# Editing a nanobody against a bacterial DUF3168 domain-containing protein

Target, a bacterial DUF3168 domain-containing protein: MSPQQELFSQFRVALEKAFPDRVYDGDLPPEDTPYPFIYIGNTQDSASYQVKGGFFGRVNITIHAWTNNIRARGDFSSLLFGIRRIAQSIDASPSYGWCMSGGDEDILPDDTTSEPLMHGLVNCEYKYWRK

Starting nanobody, numbered sequentially along the chain: QVKLQESGGGLVQPGESLTLSCAVSVRSLDGLALGWYRQAPGKQREMVASIIMERFIMYLDSVKGRFTVSRDNTKNTVKLQMNSLKPEDTAIYYCNALDLSSSRLGEYWGQGTQVTVSS

In silico complex, binder last:
Amino acid sequence: MSPQQELFSQFRVALEKAFPDRVYDGDLPPEDTPYPFIYIGNTQDSASYQVKGGFFGRVNITIHAWTNNIRARGDFSSLLFGIRRIAQSIDASPSYGWCMSGGDEDILPDDTTSEPLMHGLVNCEYKYWRK
Amino acid sequence: QVKLQESGGGLVQPGESLTLSCAVSVRSLDGLALGWYRQAPGKQREMVASIIMERFIMYLDSVKGRFTVSRDNTKNTVKLQMNSLKPEDTAIYYCNALDLSSSRLGEYWGQGTQVTVSS
Repeated sequence: MSPQQELFSQFRVALEKAFPDRVYDGDLPPEDTPYPFIYIGNTQDSASYQVKGGFFGRVNITIHAWTNNIRARGDFSSLLFGIRRIAQSIDASPSYGWCMSGGDEDILPDDTTSEPLMHGLVNCEYKYWRK
Repeated sequence: QVKLQESGGGLVQPGESLTLSCAVSVRSLDGLALGWYRQAPGKQREMVASIIMERFIMYLDSVKGRFTVSRDNTKNTVKLQMNSLKPEDTAIYYCNALDLSSSRLGEYWGQGTQVTVSS
């Protein structure tokens, strides 16, 4: 499998362990989906890089979360921090080794829906190599 | 290795309350996602309540407002206060820990404690 697909699958499994029945990918869930929920965003380009002893590349992935509890920013920040710790836990997939090399978190207001929301982003960058 | 020991299950009448407790054999609860799952006869295990990163709490929709999960960082315990119990809450309740500080997300389960709400 491609590095992007293997990372996506590992993320899906790990997030489902921590947030049962709250994780979505592909199509966005319906507007009446219970909050909070987590959405696995698209992956970004791999940069190929020859290193001593193996193949080296990078994958970026963004994890999204939404909450309607807009007065509990501290609790929502804790959710995003939990997602980042889960991201750090990913160190292997069937064909590749992984190391998280960077990341950040943002919380944005979302007034595009029928009720105000907070929209969280956890941006994750990984380096990978063939096993 | 993380070990989990549940207590507080029993037989109660509808509308009564019960408190489950889980002792967690660790130096610190830091880095653990902690929660309660239940399994009724003939059904799949389902998450009832969970605490992630000390402050983020989730509940199963059918128990929200009736159940409260909490953790005690000095005693290394997790509690589930169950109010307004219904026959539908009858299940084996399991304490669960997910180690968010580990590279492979270590997952640990207790043996379970039976909660029975008579009909």

All structures and binding outcomes here come from computation, and none has been measured.

## Step 1: F56→Y and L105→S

Together these edits are predicted to impair binding severely. In the starting design, our first template, F56 in CDR2 rests against target P36, D75 and L79, while L105 in CDR3 covers target A14, I86 and S89. The variant cannot be placed reliably, so there are no new contacts to read. Both edits add polarity at largely hydrophobic contacts, and either could be responsible.

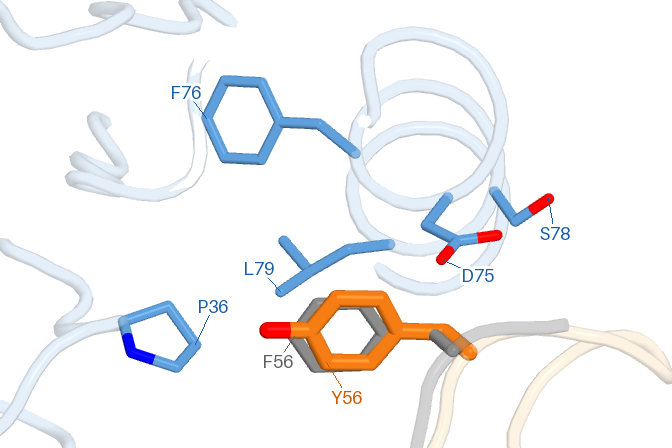
F56→Y near target P36, D75, F76, S78 and L79, with the old side chain gray, the new one orange and target residues blue. Dashes in these pictures mark polar contacts in a single prediction; a bond that most other predictions lack is treated as absent in the text.

## Step 2: Y59→H, L98→I and S103→T

The modelled interface deteriorates. In CDR2, H59 makes a backbone hydrogen bond to target R22, which the tyrosine only grazed. In CDR3, I98 keeps the leucine's contacts with target K17 and A18, but T103 gives up the serine's hydrogen bond to target D91 and merely brushes that loop. The lost bond is a plausible cause, though it is not tested alone.

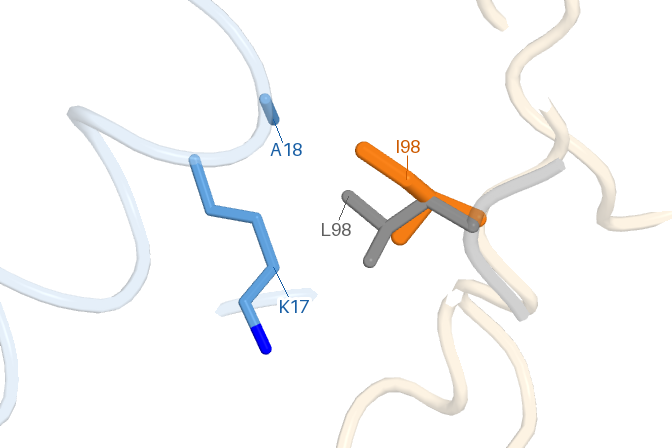
L98→I beside target K17 and A18.

## Step 3: M53→E and I57→T

This CDR2 pair is predicted to improve binding. M53 lay along the target helix at S78, F81 and G82. Glutamate still lies against S78 and F81 and adds a salt bridge to target R85, as does binder D30. Position 57 makes no lasting contact before or after.

Elsewhere, binder R104 loses its salt bridge to target D91, and L105 leaves target I86. Pairing an acid with R85 is the likeliest source of the gain, although T57 may contribute indirectly. Both edits enter the template.

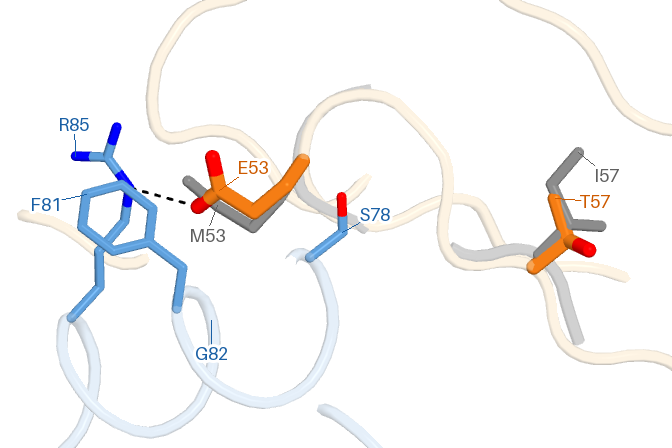
M53→E and I57→T, with target S78, F81, G82 and R85.

## Step 4: S28→I, G31→L and D99→Q

The modelled interaction gets stronger, and all three edits are carried forward. Neither position 28 in CDR1 nor 99 in CDR3 holds a steady contact, and position 31 in CDR1 only skims target R85 with either residue.

The differences lie elsewhere: binder L32 settles onto target G82 and I86, and framework Y37 onto target P20, while the salt bridge from binder D30 disappears. The loops may be sitting differently, but the edited residues' own contacts do not explain the gain.

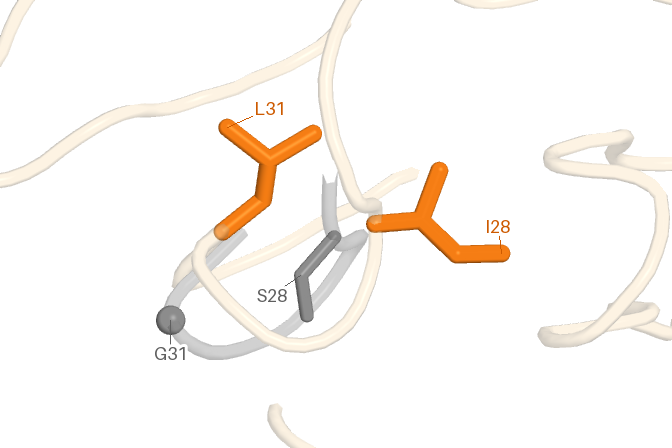
G31→L and S28→I, with the old binder laid onto the new pose and no target residue near enough to draw.

## Step 5: E53→Y, F56→S and L98→G

Predicted binding is greatly impaired, and no dependable pose emerges. The edits remove the acid that pairs with target R85, the ring that fits against target P36, D75, F76 and L79, and the leucine over target A18. With so much taken away at once, we cannot apportion the damage.

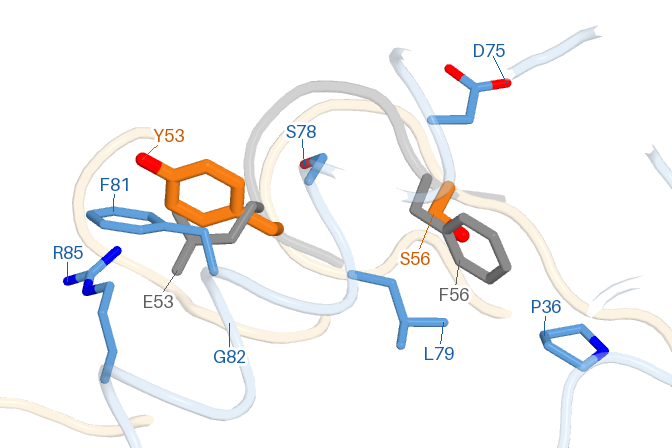
E53→Y and F56→S, with target P36, D75, S78, L79, F81, G82 and R85.

## Step 6: E107→Q

The modelled interface is essentially unchanged. E107 in CDR3 leans against target K17, whereas glutamine makes only glancing contact. An acid beside a lysine looks useful, but removing the charge costs nothing evident, so this contact is probably peripheral. The template keeps E107.

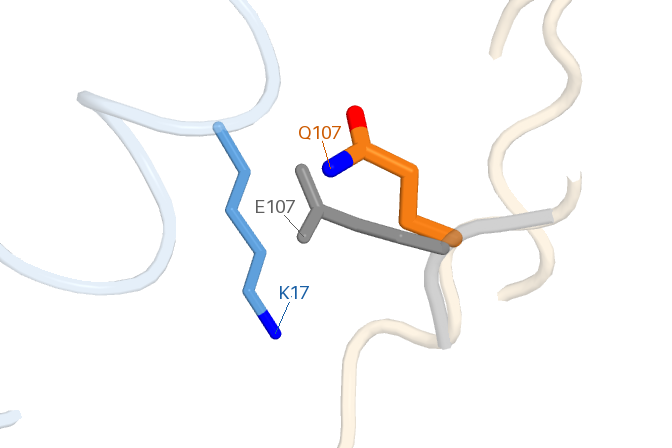
E107→Q next to target K17.

## Step 7: F56→I

This single edit makes the modelled interaction much weaker. Isoleucine still reaches target D75 and L79 but loses P36 and F76. Binder E53 also slips off target F81 and R85, and L32 off target G82.

Hydrophobicity alone is evidently insufficient here. The long, flat ring probably bridges the target's P36 loop and the neighbouring helix in a way that a shorter, branched side chain cannot, steadying the rest of CDR2.

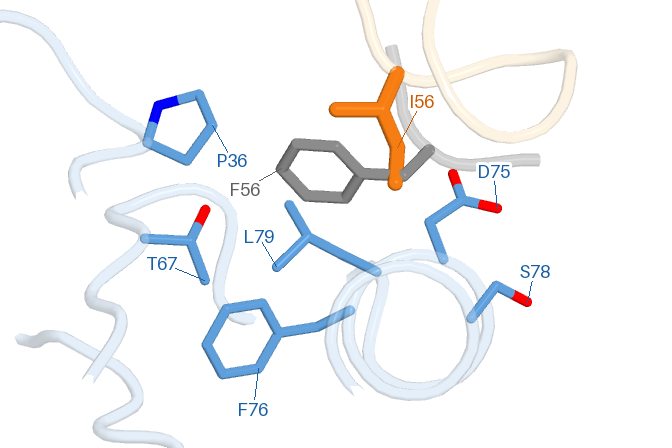
F56→I among target P36, T67, D75, F76, S78 and L79.

## Step 8: F56→Y, L105→F and E107→R

The modelled interface deteriorates sharply. Yet Y56 retains the phenylalanine's partners, and F105 keeps target A14 and K17, adding I86 while losing the backbone hydrogen bond to K17. R107 hydrogen-bonds to that lysine's backbone, and binder Y37 leaves target P20.

These contacts hardly account for so large a drop. Tyrosine at 56 also featured in step 1, so its hydroxyl may be poorly accommodated, but placing an arginine beside the positive K17 is another candidate.

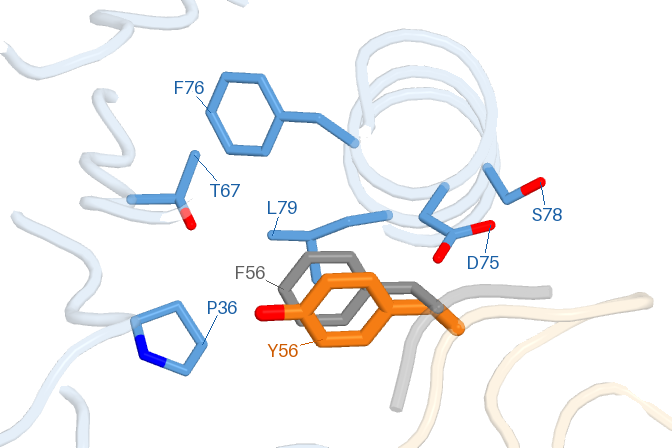
F56→Y with target P36, T67, D75, F76, S78 and L79.

## Step 9: L32→Y and S103→F

These edits are predicted to impair binding. Y32 in CDR1 preserves contact with target G82 and I86 and adds a hydrogen bond to the G82 backbone, although binder E53 loses target S78 and F81.

S103 was bonded to target D91 and to the backbone of S89, D91 and A92. Phenylalanine, lacking a hydroxyl, retains only the main-chain bond to S89. Either that loss or crowding by the tyrosine could outweigh the new bond.

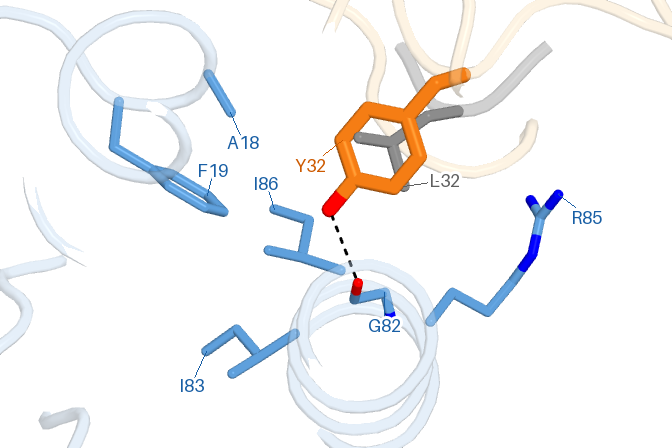
L32→Y near target A18, F19, G82, I83, R85 and I86.

## Step 10: L32→V and I52→N

Here the modelled interaction becomes far weaker. The shorter V32 leaves target G82 and I86 for R85. In CDR2, N52 abandons isoleucine's contact with target F19 and hydrogen-bonds to the backbone of target S78.

Neighbouring residues shift too, with binder E54 moving onto the helix as E53 and R55 lose part of their hold. A new polar bond seems poor compensation for giving up hydrophobic contact at both positions.

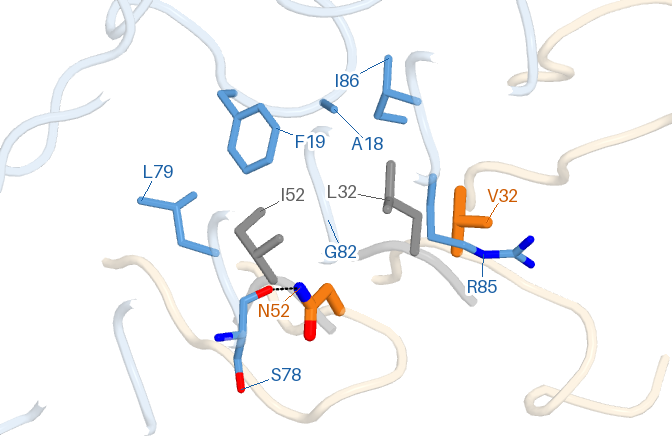
I52→N and L32→V, with target A18, F19, S78, L79, G82, R85 and I86.

## Step 11: L31→E and S101→P

The modelled interface gets worse. Like the leucine, E31 only skims target R85 and forms no salt bridge, so an acid merely in the vicinity seems insufficient. P101 in CDR3 loses serine's faint contact with target S89, while binder D30 gains a backbone hydrogen bond to R85. The contacts leave the decline unexplained, though proline could constrain CDR3 unfavourably.

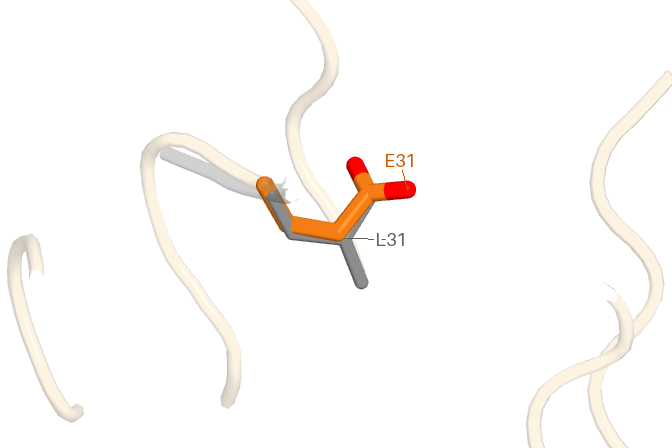
L31→E, with no target residue close enough to be drawn.

## Step 12: E107→D

Predicted binding stays about level. The shorter acid keeps the charge but scarcely reaches target K17. Taken with step 6, this suggests that neither the negative charge nor close contact matters much at 107. The template is unchanged.

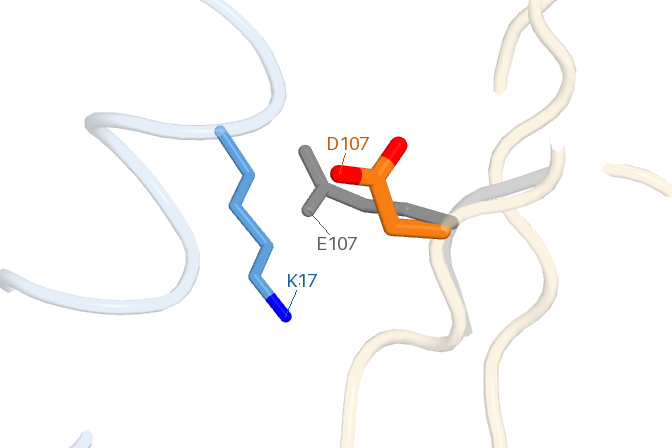
E107→D beside target K17.

## Step 13: L100→I and L105→F

The modelled interaction is about as strong as the template's. I100 in CDR3 keeps target R85 and I86 and adds S89. F105 again gains target I86 and loses the backbone bond to K17.

Extra contact brings no net benefit, and neither edit is kept. Still, F105 is tolerated in this combination, which makes it a less likely cause of the drop in step 8.

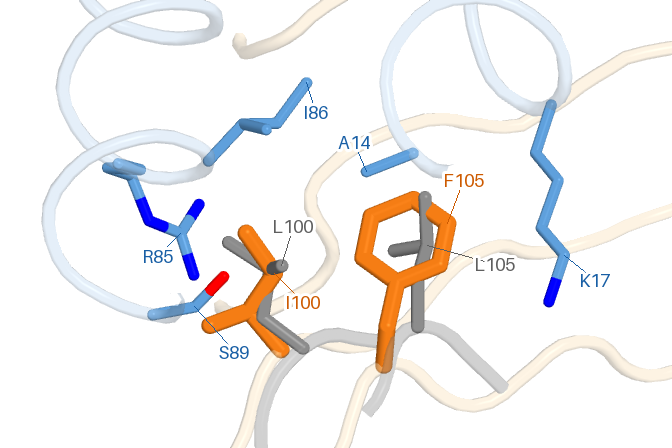
L100→I and L105→F, with target A14, K17, R85, I86 and S89.

## Step 14: L31→P, E54→F and L100→V

No appreciable change in binding is predicted. P31 remains at the fringe of target R85, and position 54 in CDR2 has no stable partner as either residue. V100 keeps R85 and trades target I86 for S89, while binder D30 regains its salt bridge to R85. These positions appear fairly permissive, unless gains and losses cancel, and the template stands.

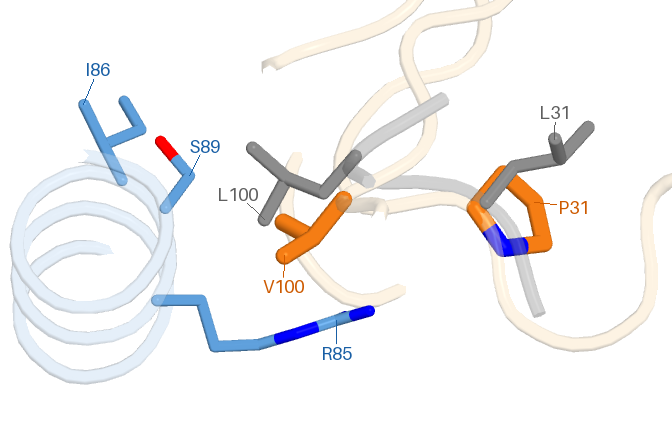
L100→V and L31→P near target R85, I86 and S89.

## Step 15: L105→V

On its own, this edit is predicted to improve binding, and it joins the template. Valine keeps just what leucine had: contact with target A14 and K17, and the backbone hydrogen bond to K17. The contacts therefore do not explain the gain. A compact, β-branched side chain may fit the helix more comfortably or restrain CDR3 in a useful shape.

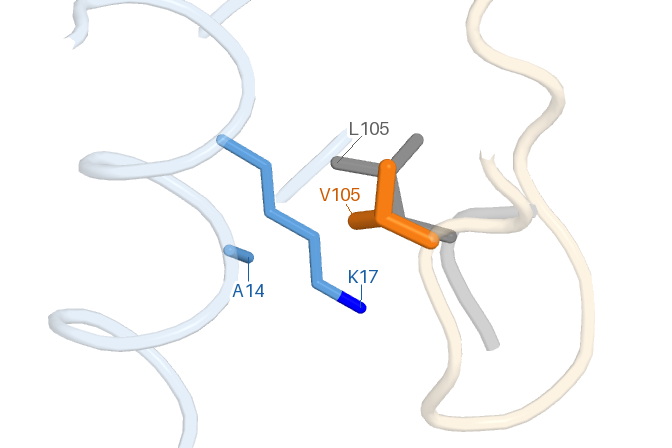
L105→V against target A14 and K17.

## Step 16: L100→R and S103→G

The modelled interface deteriorates badly. R100 moves from target R85 and I86 to Q88 and S89, and binder L32 also loses I86, along with G82. G103 retains backbone bonds to target S89 and D91 but has no hydroxyl and loses the link to A92.

Repulsion from R85, uncovering of I86 and a looser loop may all contribute. Every replacement of S103 has accompanied a decline, though always with other edits.

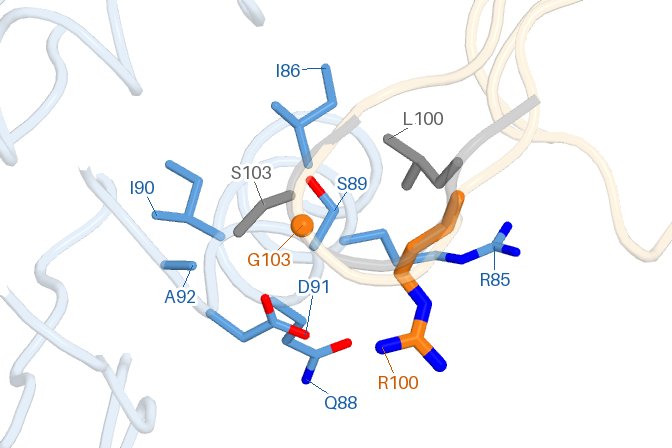
S103→G and L100→R, with target R85, I86, Q88, S89, I90, D91 and A92.

## Step 17: F56→L and L98→Q

A large loss of binding is predicted. L56 holds only target L79, letting go of P36, D75 and F76. Q98 replaces leucine's nonpolar contact with target K17 and A18 by a hydrogen bond to the K17 backbone. Binder L32, Y37 and R55 also lose contacts. The pattern echoes step 7, where replacing the ring was enough, although the glutamine may add to the cost.

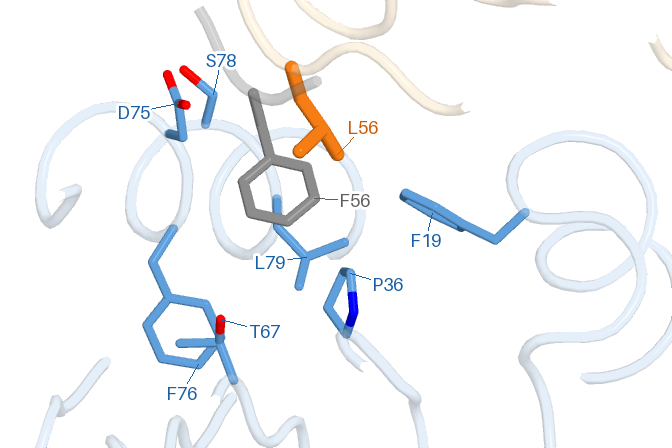
F56→L among target F19, P36, T67, D75, F76, S78 and L79.

## The final design

The best design overall comes from step 15: QVKLQESGGGLVQPGESLTLSCAVSVRILDLLALGWYRQAPGKQREMVASIIEERFTMYLDSVKGRFTVSRDNTKNTVKLQMNSLKPEDTAIYYCNALQLSSSRVGEYWGQGTQVTVSS

It carries S28→I, G31→L, M53→E, I57→T, D99→Q and L105→V. Its interface is modelled with confidence, and it is predicted to bind far better than the starting nanobody.

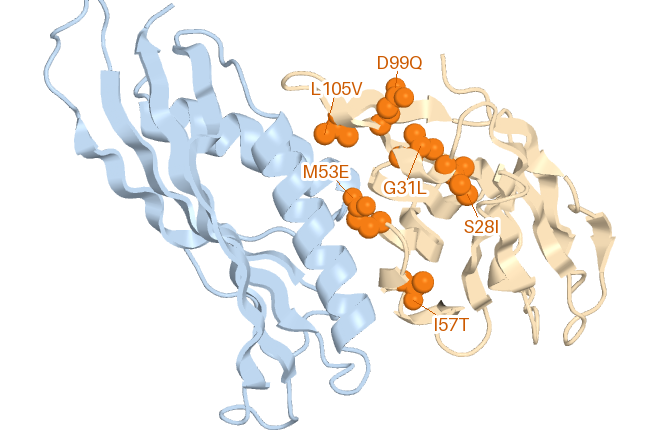
The whole final complex, with the target pale blue, the binder pale orange and side chains that differ from the start as orange spheres.

## What this target wants from a binder

The predictions favor phenylalanine at binder position 56, set against target P36, D75, F76 and L79. Every variant replacing it fares much worse, with isoleucine the one replacement tested alone. Beside it, they favor an acid at 53 that reaches target R85, while R55 pairs with target D75.

The preferred designs cover the nonpolar surface with hydrophobic binder residues: L32 and L100 at target I86, I52 and M58 at F19, Y37 and M47 at P20, and L98 at K17 and A18. Valine is favored over leucine at 105. At the target's S89 to A92 stretch, the models point to a small hydrogen-bonding serine at 103. Binder positions 54 and 107 look more forgiving.

The changes to avoid, mostly inferred from combined edits, are polar substitutions at the hydrophobic contacts, shortening L32, and putting arginine near target R85 or K17. Additional contacts or hydrogen bonds do not by themselves make for stronger predicted binding.